# A nanobody against a PTS EIIA type-4 domain

The target is a PTS EIIA type-4 domain-containing protein from Bacteria candidate phyla.

Target sequence: MIYGIFTGHSNFALNAVESVEKIIGVQDNYSIVSNKELSSEDIFKTFQDILTENVKELHVFIFIDFYGSSISLPSMRIKQMYDSKVTLVFGYNMPMLLDFFIHRDKKNPLELQSKLIEVGRMGIR

Starting nanobody, numbered sequentially along the chain: QLQLVESGGGLVQAGGSMRLSCAASRNIIHFYRGWHRQAPGKQRELVAKIILDRTDYADSVKGRFTISRDNTKNTVYLQMNSLKVEDTAVYYCAAWADSIEDAIWGQGTQVTVSS

Here is the predicted structure of the unmutated complex.
């Protein structure tokens, strides 16, 4: 199962995912995480809890609006600790999110990651 | 759309207790969740807020009210003990990331404390 964690400042992540759901319908297997006023340890624990509390064959895509000290270190720590179960994606946009939800059940994580980056860049003109 | 739905309000005698619930339609993590209230003819005021394990309370409710969260149900609770007539208000739950001015609000639930 491929799970999504969408992070962002303010309501960025929430609004982005709600916009996707307006287009393709309500989705499941994801969490919205705000960056505001949280320590690196709080964020790391949150990611770890999601990875350890869910069903066995879990792979998590962490979408990060842009680099920030509050998210970068704990995201790298989670990737380092859970390597094959985590994919990091920075600088997401609407085409990437649409493609993620439409195709996450049809592709393995490496195929999906490559496709998301391609679609995201092609969506910028 | 993210929706917040309050429940648990009603009529209670002074000195009594009541628990309010606020369910979110999505799993939102690291958002502030809180309760505000508005008495007739008054401005809406913060009662309690929570983020992760950190809580904060208005001075008028400290020691009597407790905010808590159940992440498995995307629900936040307000336990109100030792209720006073002055606690009579419409209670609104809210969720916000940065500023309360950008909060998503519930519809409100009436709490009436009779003497």
């Amino acid at each position: 199962m491929i799970y999504g964690i969408f992070t962002g400042h303010s309501n960025f992540a929430l609004n982005a995912v709600e916009s996707v759901e307006k287009i393709i319908g309500v989705q499941d297997n994801y969490s919205i995480v705000s960056n505001k006023e949280l320590s690196s340890e709080d964020i790391f624990k949150t990611f770890q809890d999601i990875l350890t509390e869910n069903v066995k064959e879990l792979h998590v895509f962490i979408f990060i609006d842009f680099y920030g000290s509050s998210i970068s270190l704990p995201s790298m720590r989670i990737k380092q600790m859970y390597d094959s179960k985590v994919t990091l994606v920075f600088g997401y946009n609407m085409p990437m999110l649409l493609d993620f939800f439409i195709h996450r059940d049809k592709k393995n994580p490496l195929e999906l990651q490559s496709k998301l980056i391609e679609v995201g860049r092609m969506g910028i003109r | 759309q993210l929706q917040l739905v309050e429940s648990g309000g009603g009529l209670v005698q002074a000195g009594g207790s009541m628990r309010l619930s606020c369910a979110a339609s999505r799993n939102i993590i690291h958002f502030y969740r809180g309760w505000h209230r508005q008495a007739p003819g008054k401005q809406r005021e913060l009662v309690a807020k929570i983020i992760l394990d950190r809580t904060d309370y208005a001075d008028s409710v400290k020691g009597r009210f407790t905010i808590s969260r159940d992440n498995t149900k995307n629900t936040v609770y307000l336990q109100m003990n030792s209720l006073k007539v002055e606690d009579t208000a419409v209670y609104y739950c809210a969720a916000w990331a940065d500023s309360i001015e950008d909060a998503i609000w519930g519809q409100g639930t009436q709490v009436t404390v009779s003497s």

The structures and binding effects described here, however plausible, are computed predictions rather than measurements.

## The contacts around target Leu14

The first step is I104Y, in the binder's CDR3 loop, where Ile104 only grazes the target's helical Leu14. Following this change, the binder is predicted to hold the target about as tightly as before. Tyr104 rests against Leu14 and hydrogen-bonds to target Asn15, but these contacts bring no clear gain, so Ile104 stays.

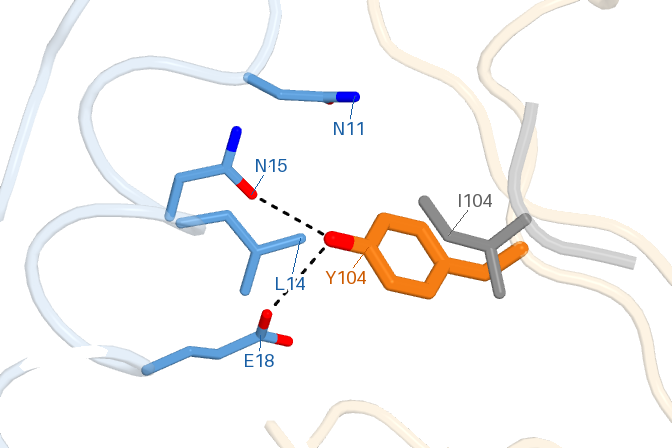
I104Y near target Leu14 and Asn15, with the old side chain gray, the new one orange and target residues blue. Only one of the repeated predictions is pictured each time, with dashes for its possible hydrogen bonds; a bond that most other predictions lack is treated as absent in the text.

F31Y adds a hydroxyl to Phe31 in CDR1, whose ring lies against target Leu14, Ile32 and Ser34. With it applied, predicted binding is enhanced, making this the best design so far. Tyr31 keeps the Ser34 contact and trades the other two for a hydrogen bond to target Asn11. A ring with a polar tip probably suits these polar loop residues.

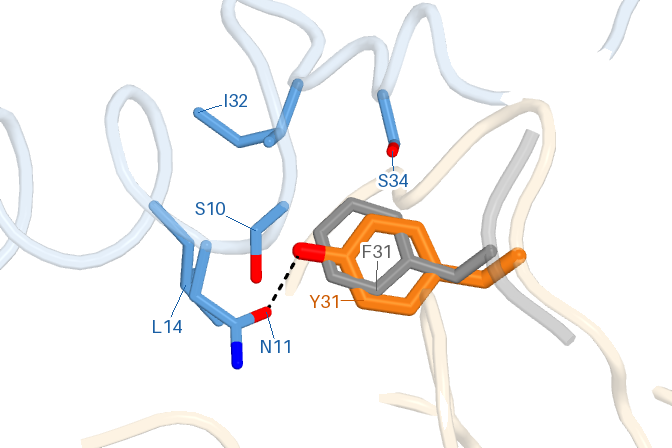
F31Y among target Asn11, Leu14, Ile32 and Ser34.

## The loops at target Ser10 and Ser34

A97D puts an acid in place of CDR3's small Ala97, which sits against target Ser10. Modelled binding suffers badly. The variant has no reliable placement on the target, so its contacts are unknown, but there may be too little room here for a charged group that needs water around it.

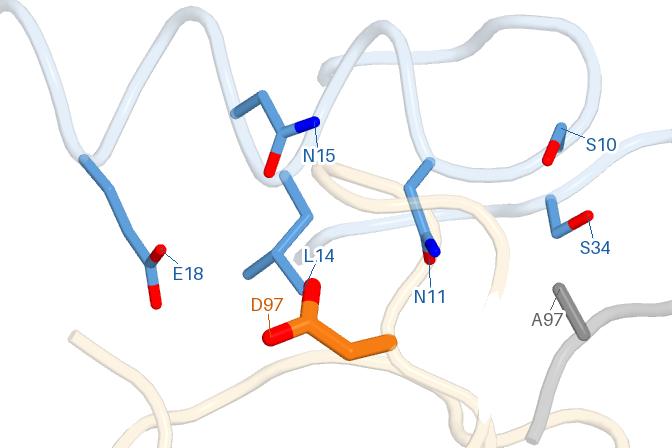
A97D overlaid on the earlier pose, near target Ser10 and Asn11.

Next door, D98V replaces Asp98, which hydrogen-bonds to target Ser10 and touches both it and Lys36. For this change, expected binding is far lower. No dependable complex emerges, perhaps because valine's side chain can neither accept a hydrogen bond nor complement the lysine's charge.

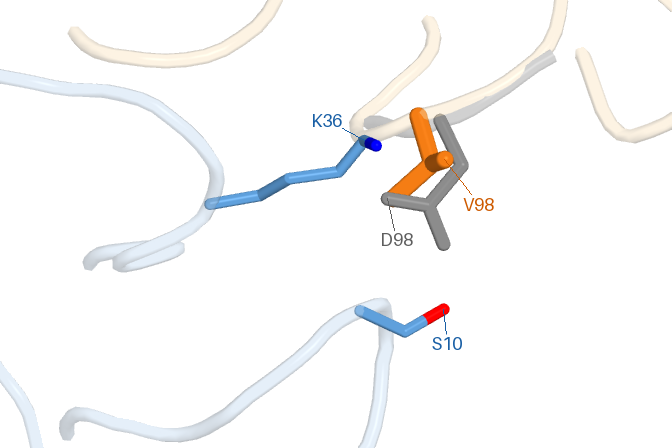
D98V overlaid on the earlier pose, beside target Ser10 and Lys36.

R26N and Y31M come together in CDR1. Arg26 forms a salt bridge with target Glu21 and a hydrogen bond with Tyr30, while the binder's Tyr31 bonds to Asn11. Following both changes, the binder is predicted to bind far less tightly. Its position is uncertain, and losing either the charge or the aromatic hydroxyl could be responsible.

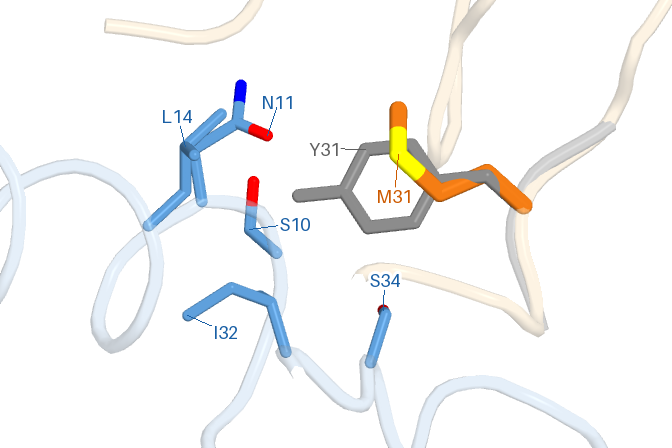
Y31M overlaid on the earlier pose, near target Asn11 and Ser34.

Y31T alters only the tyrosine that meets target Asn11 and Ser34. With threonine in place, computed binding is sharply reduced, and the interface is poorly defined. A hydroxyl alone seems insufficient, since threonine has one but lacks the ring's reach and flat surface.

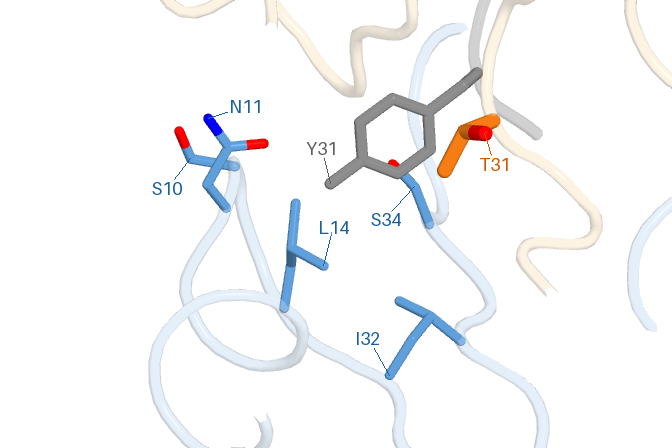
Y31T with target Asn11, Leu14 and Ser34.

In CDR3, D98P swaps the aspartate facing target Ser10 and Lys36 for proline. Predicted binding suffers heavily, leaving no trustworthy structure to inspect. Proline removes the carboxylate and restricts the backbone, and either could unsettle the loop.

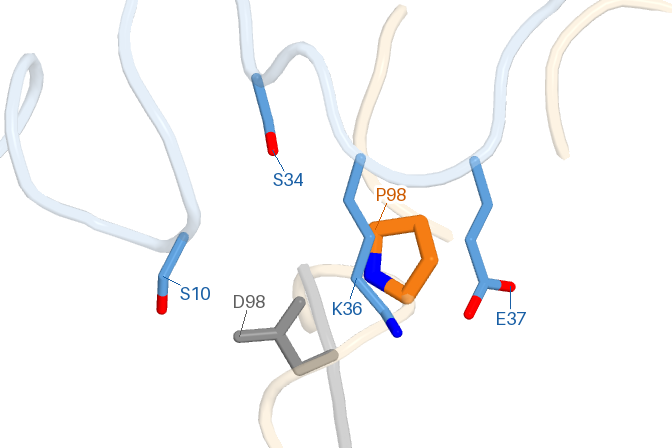
D98P overlaid on the earlier pose, near target Ser10, Lys36 and Glu37.

Y31K puts lysine where the binder's tyrosine leans on target Ser34 and bonds to Asn11. For Y31K, modelled binding is much lower, with no clear docking arrangement. Lysine is long and can donate hydrogen bonds, but a flexible, charged chain is probably a poor substitute for a rigid ring.

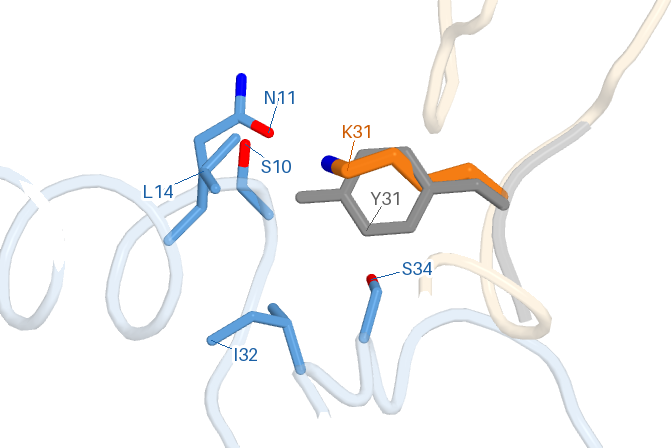
Y31K overlaid on the earlier pose, near target Asn11, Leu14 and Ser34.

## CDR2 and CDR3 around target Lys36 and Leu38

The next step pairs L52K with D98N. Leu52 in CDR2 touches target Leu38 and Asp42, and Asp98 meets target Ser10 and Lys36. Following these changes, the binder is expected to hold on far more weakly. It cannot be placed with confidence, so there is no evidence that Lys52 pairs with Asp42. Both changes make the binder more positive, which may be unwelcome near Lys36, but their effects cannot be separated.

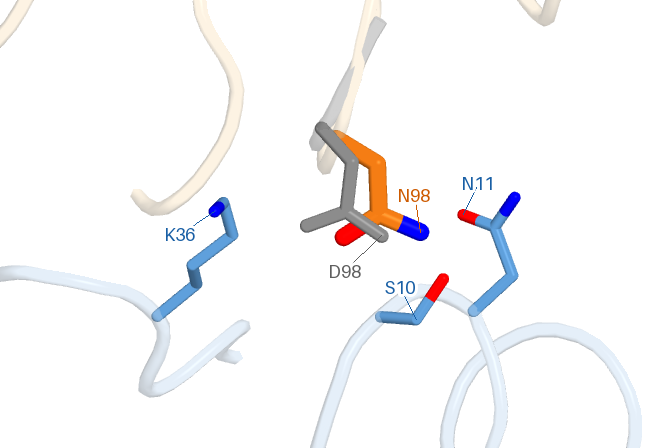
D98N overlaid on the earlier pose, near target Ser10, Asn11 and Lys36.

D98Q offers target Ser10 and Lys36 a longer, neutral amide in place of the aspartate. With it applied, predicted binding is reduced, though less than with valine or proline. The contacts are unresolved, but a polar group may preserve part of what aspartate supplies.

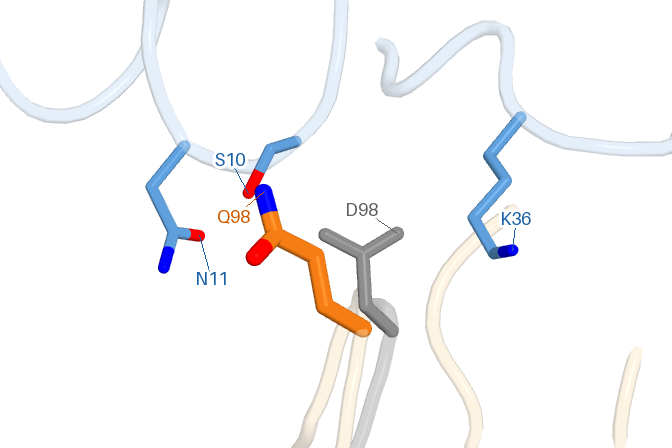
D98Q overlaid on the earlier pose, near target Ser10 and Lys36.

D98S shortens the same side chain, replacing the carboxylate that bonds to target Ser10 with a hydroxyl. Computed binding suffers, much as with glutamine. Again the geometry is uncertain, but when both a longer and a shorter polar residue fall short, the negative charge itself probably matters.

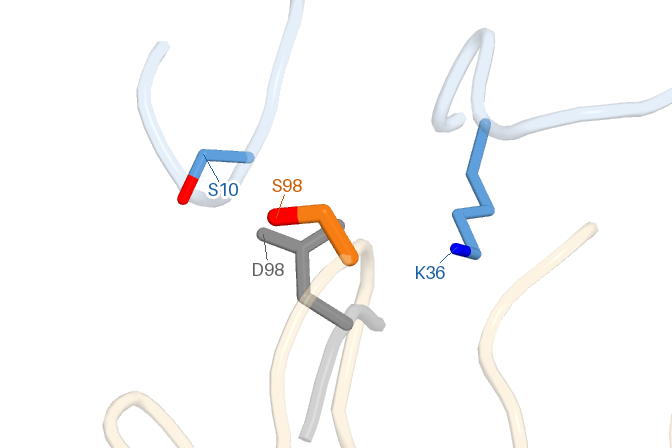
D98S beside target Ser10 and Lys36.

L52F enlarges the CDR2 leucine that lies against target Leu38 and Asp42. For this change, predicted binding is steady, and Leu52 stays. Phe52 touches Asp42 but no longer Leu38, suggesting that this spot tolerates another hydrophobic shape without rewarding the extra bulk.

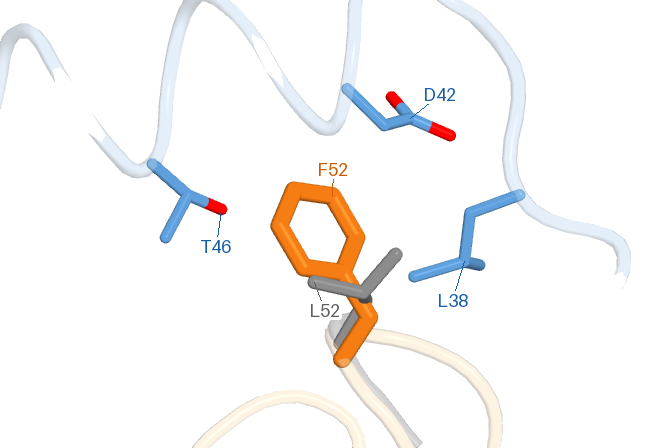
L52F with target Leu38, Asp42 and Thr46.

D98W brings tryptophan to the aspartate's place beside target Ser10 and Lys36. Following this change, the binder is predicted to grip far less tightly, and no convincing complex forms in the model. A large, mostly nonpolar ring seems ill suited to these polar partners.

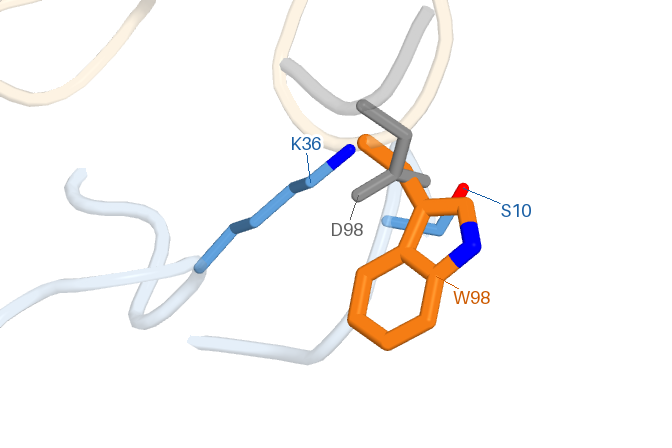
D98W next to target Ser10 and Lys36.

## The target's strand and its surroundings

I29F and Y31L change CDR1 together. Ile29 makes backbone hydrogen bonds with the target strand at Ile32 and Ser34 and nestles against Val33 and Thr46, while the binder's Tyr31 reaches Asn11. With both applied, modelled binding is greatly reduced, and the pose is uncertain. Phenylalanine might crowd the strand, though losing the ring at position 31 could be enough on its own.

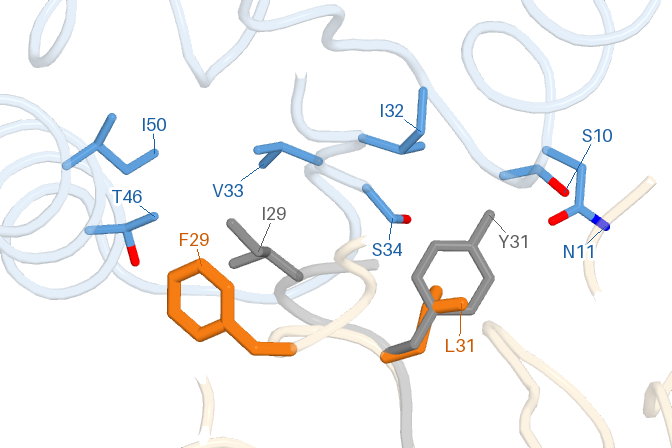
I29F and Y31L overlaid on the earlier pose, near target Asn11, Val33, Ser34 and Thr46.

I29A trims the side chain that touches target Val33 and Thr46 to a methyl group. Here predicted binding suffers severely, with no reliable view of the contacts. Alanine can still make backbone hydrogen bonds, so this version of the binder may depend on isoleucine's bulk to seat CDR1.

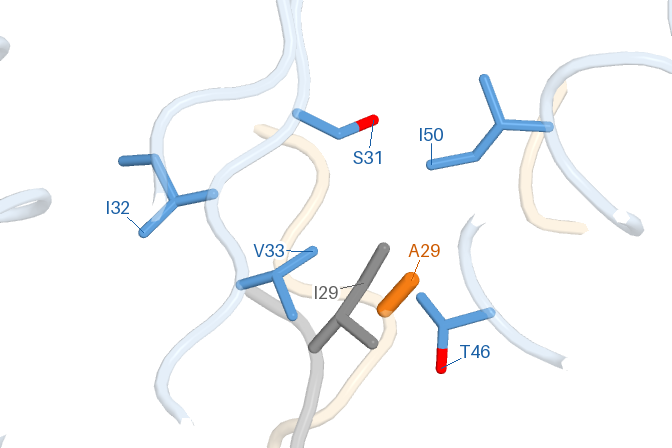
I29A near target Val33, Thr46 and Ile50.

I29V with D98P combines a smaller trim beside target Val33 and Thr46 with removal of the aspartate at target Ser10 and Lys36. For the pair, expected binding is lower. The loss is milder than with D98P alone, but without a dependable structure there are no contacts to explain why.

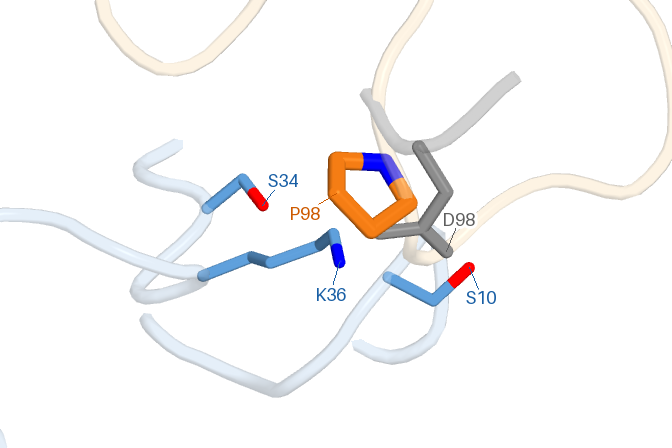
D98P overlaid on the earlier pose, near target Ser10, Ser34 and Lys36.

R26K exchanges one positive residue for another where Arg26 pairs with target Glu21 and both touches and hydrogen-bonds to Tyr30. Following this change, the binder is predicted to bind much more tightly, and the best design so far now carries F31Y and R26K. Lys26 keeps the salt bridge and the hydrogen bond while also settling against target Leu14 and Glu18. Its slimmer tip probably fits along the helix better than arginine's broad guanidinium group.

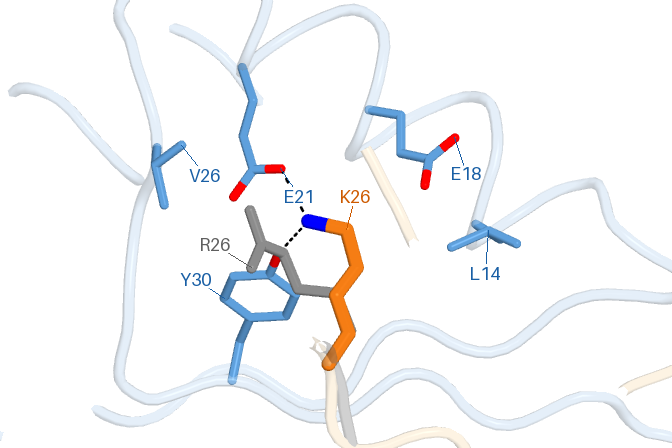
R26K with target Leu14, Glu18, Glu21 and Tyr30.

## Binder position 51 and the contact loops

I51D comes with D98N. Ile51 in CDR2 has no lasting contact with the target, while Asp98 still bonds to target Ser10. With both applied, computed binding is strongly reduced, and the binder finds no well-defined position. A charge at position 51 could disturb the nanobody's own packing, but losing the charge at position 98 is also a plausible cause.

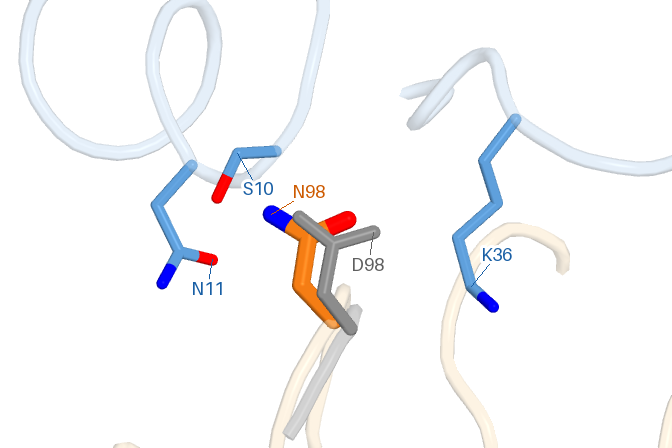
D98N overlaid on the earlier pose, beside target Ser10, Asn11 and Lys36.

I29A with I51L shortens the isoleucine against target Val33 and Thr46 and reshapes the one that makes no regular target contact. Predicted binding improves, and both changes are kept. Ala29 retains the backbone bonds to target Ile32 and Ser34 but gives up the side-chain packing. Leu51 still makes no steady contact, and the binder's Tyr32 no longer touches target Lys36.

These contacts do not explain the gain. I29A was very costly earlier, so its effect seems to depend on context. Lys26, Leu51 or both may compensate, and neither change in this step can take the credit alone.

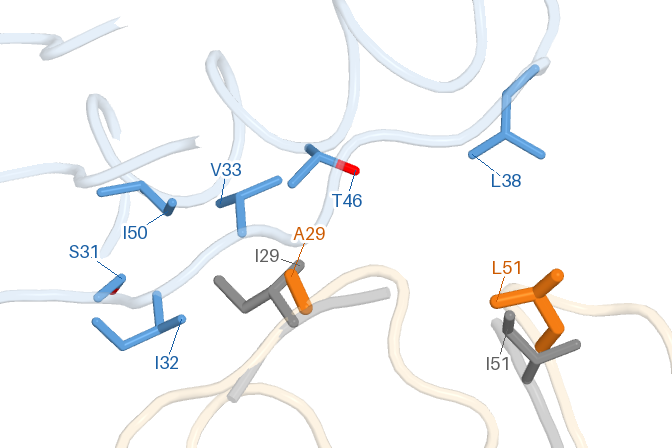
I29A and I51L with target Ile32, Val33, Leu38 and Thr46.

## What this target wants from a binder

The best design overall carries R26K, I29A, F31Y and I51L. It is predicted to bind far better than the starting nanobody, with a confidently modelled interface.

Final sequence: QLQLVESGGGLVQAGGSMRLSCAASKNIAHYYRGWHRQAPGKQRELVAKILLDRTDYADSVKGRFTISRDNTKNTVYLQMNSLKVEDTAVYYCAAWADSIEDAIWGQGTQVTVSS

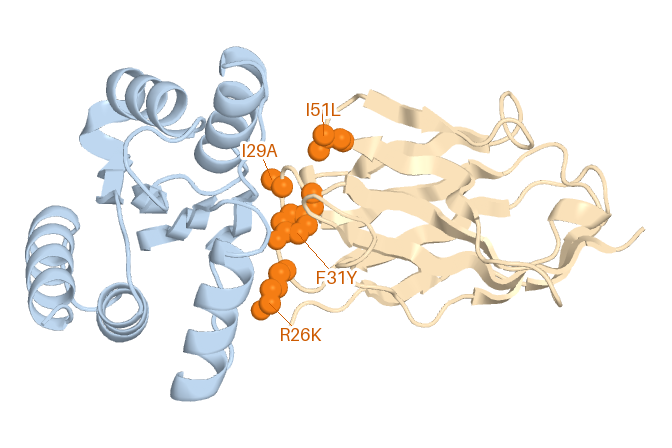
The whole final complex, with the target pale blue, the binder pale orange and side chains that differ from the start as orange spheres.

The predictions favor an interface built around CDR1. Binder Asn27 and Ala29 pair backbone to backbone with the target strand around Ile32 and Ser34. The binder's His30 lies against target Val33, Leu38, Ile43 and Thr46, and its framework Leu2 meets target Leu14 and Glu18, although neither was varied.

The clearest predicted gains flank that pairing. Position 26 favors lysine, which reaches target Glu21 while lying along the helix. Position 31 favors tyrosine, with its ring against target Ser34 and a hydrogen bond to Asn11. In CDR3, the predictions prefer small alanine to aspartate at position 97, and aspartate to every alternative tried at 98. Asp98 bonds to target Ser10 in earlier designs and forms a salt bridge with Lys36 in the final one. In CDR2, position 52 accepts leucine or phenylalanine.

The models argue against removing the ring at 31, adding an acid at 97 or taking it away at 98. They also favor alanine at 29 only in the design that has Lys26 and Leu51, so that change should be judged together with the rest of the binder.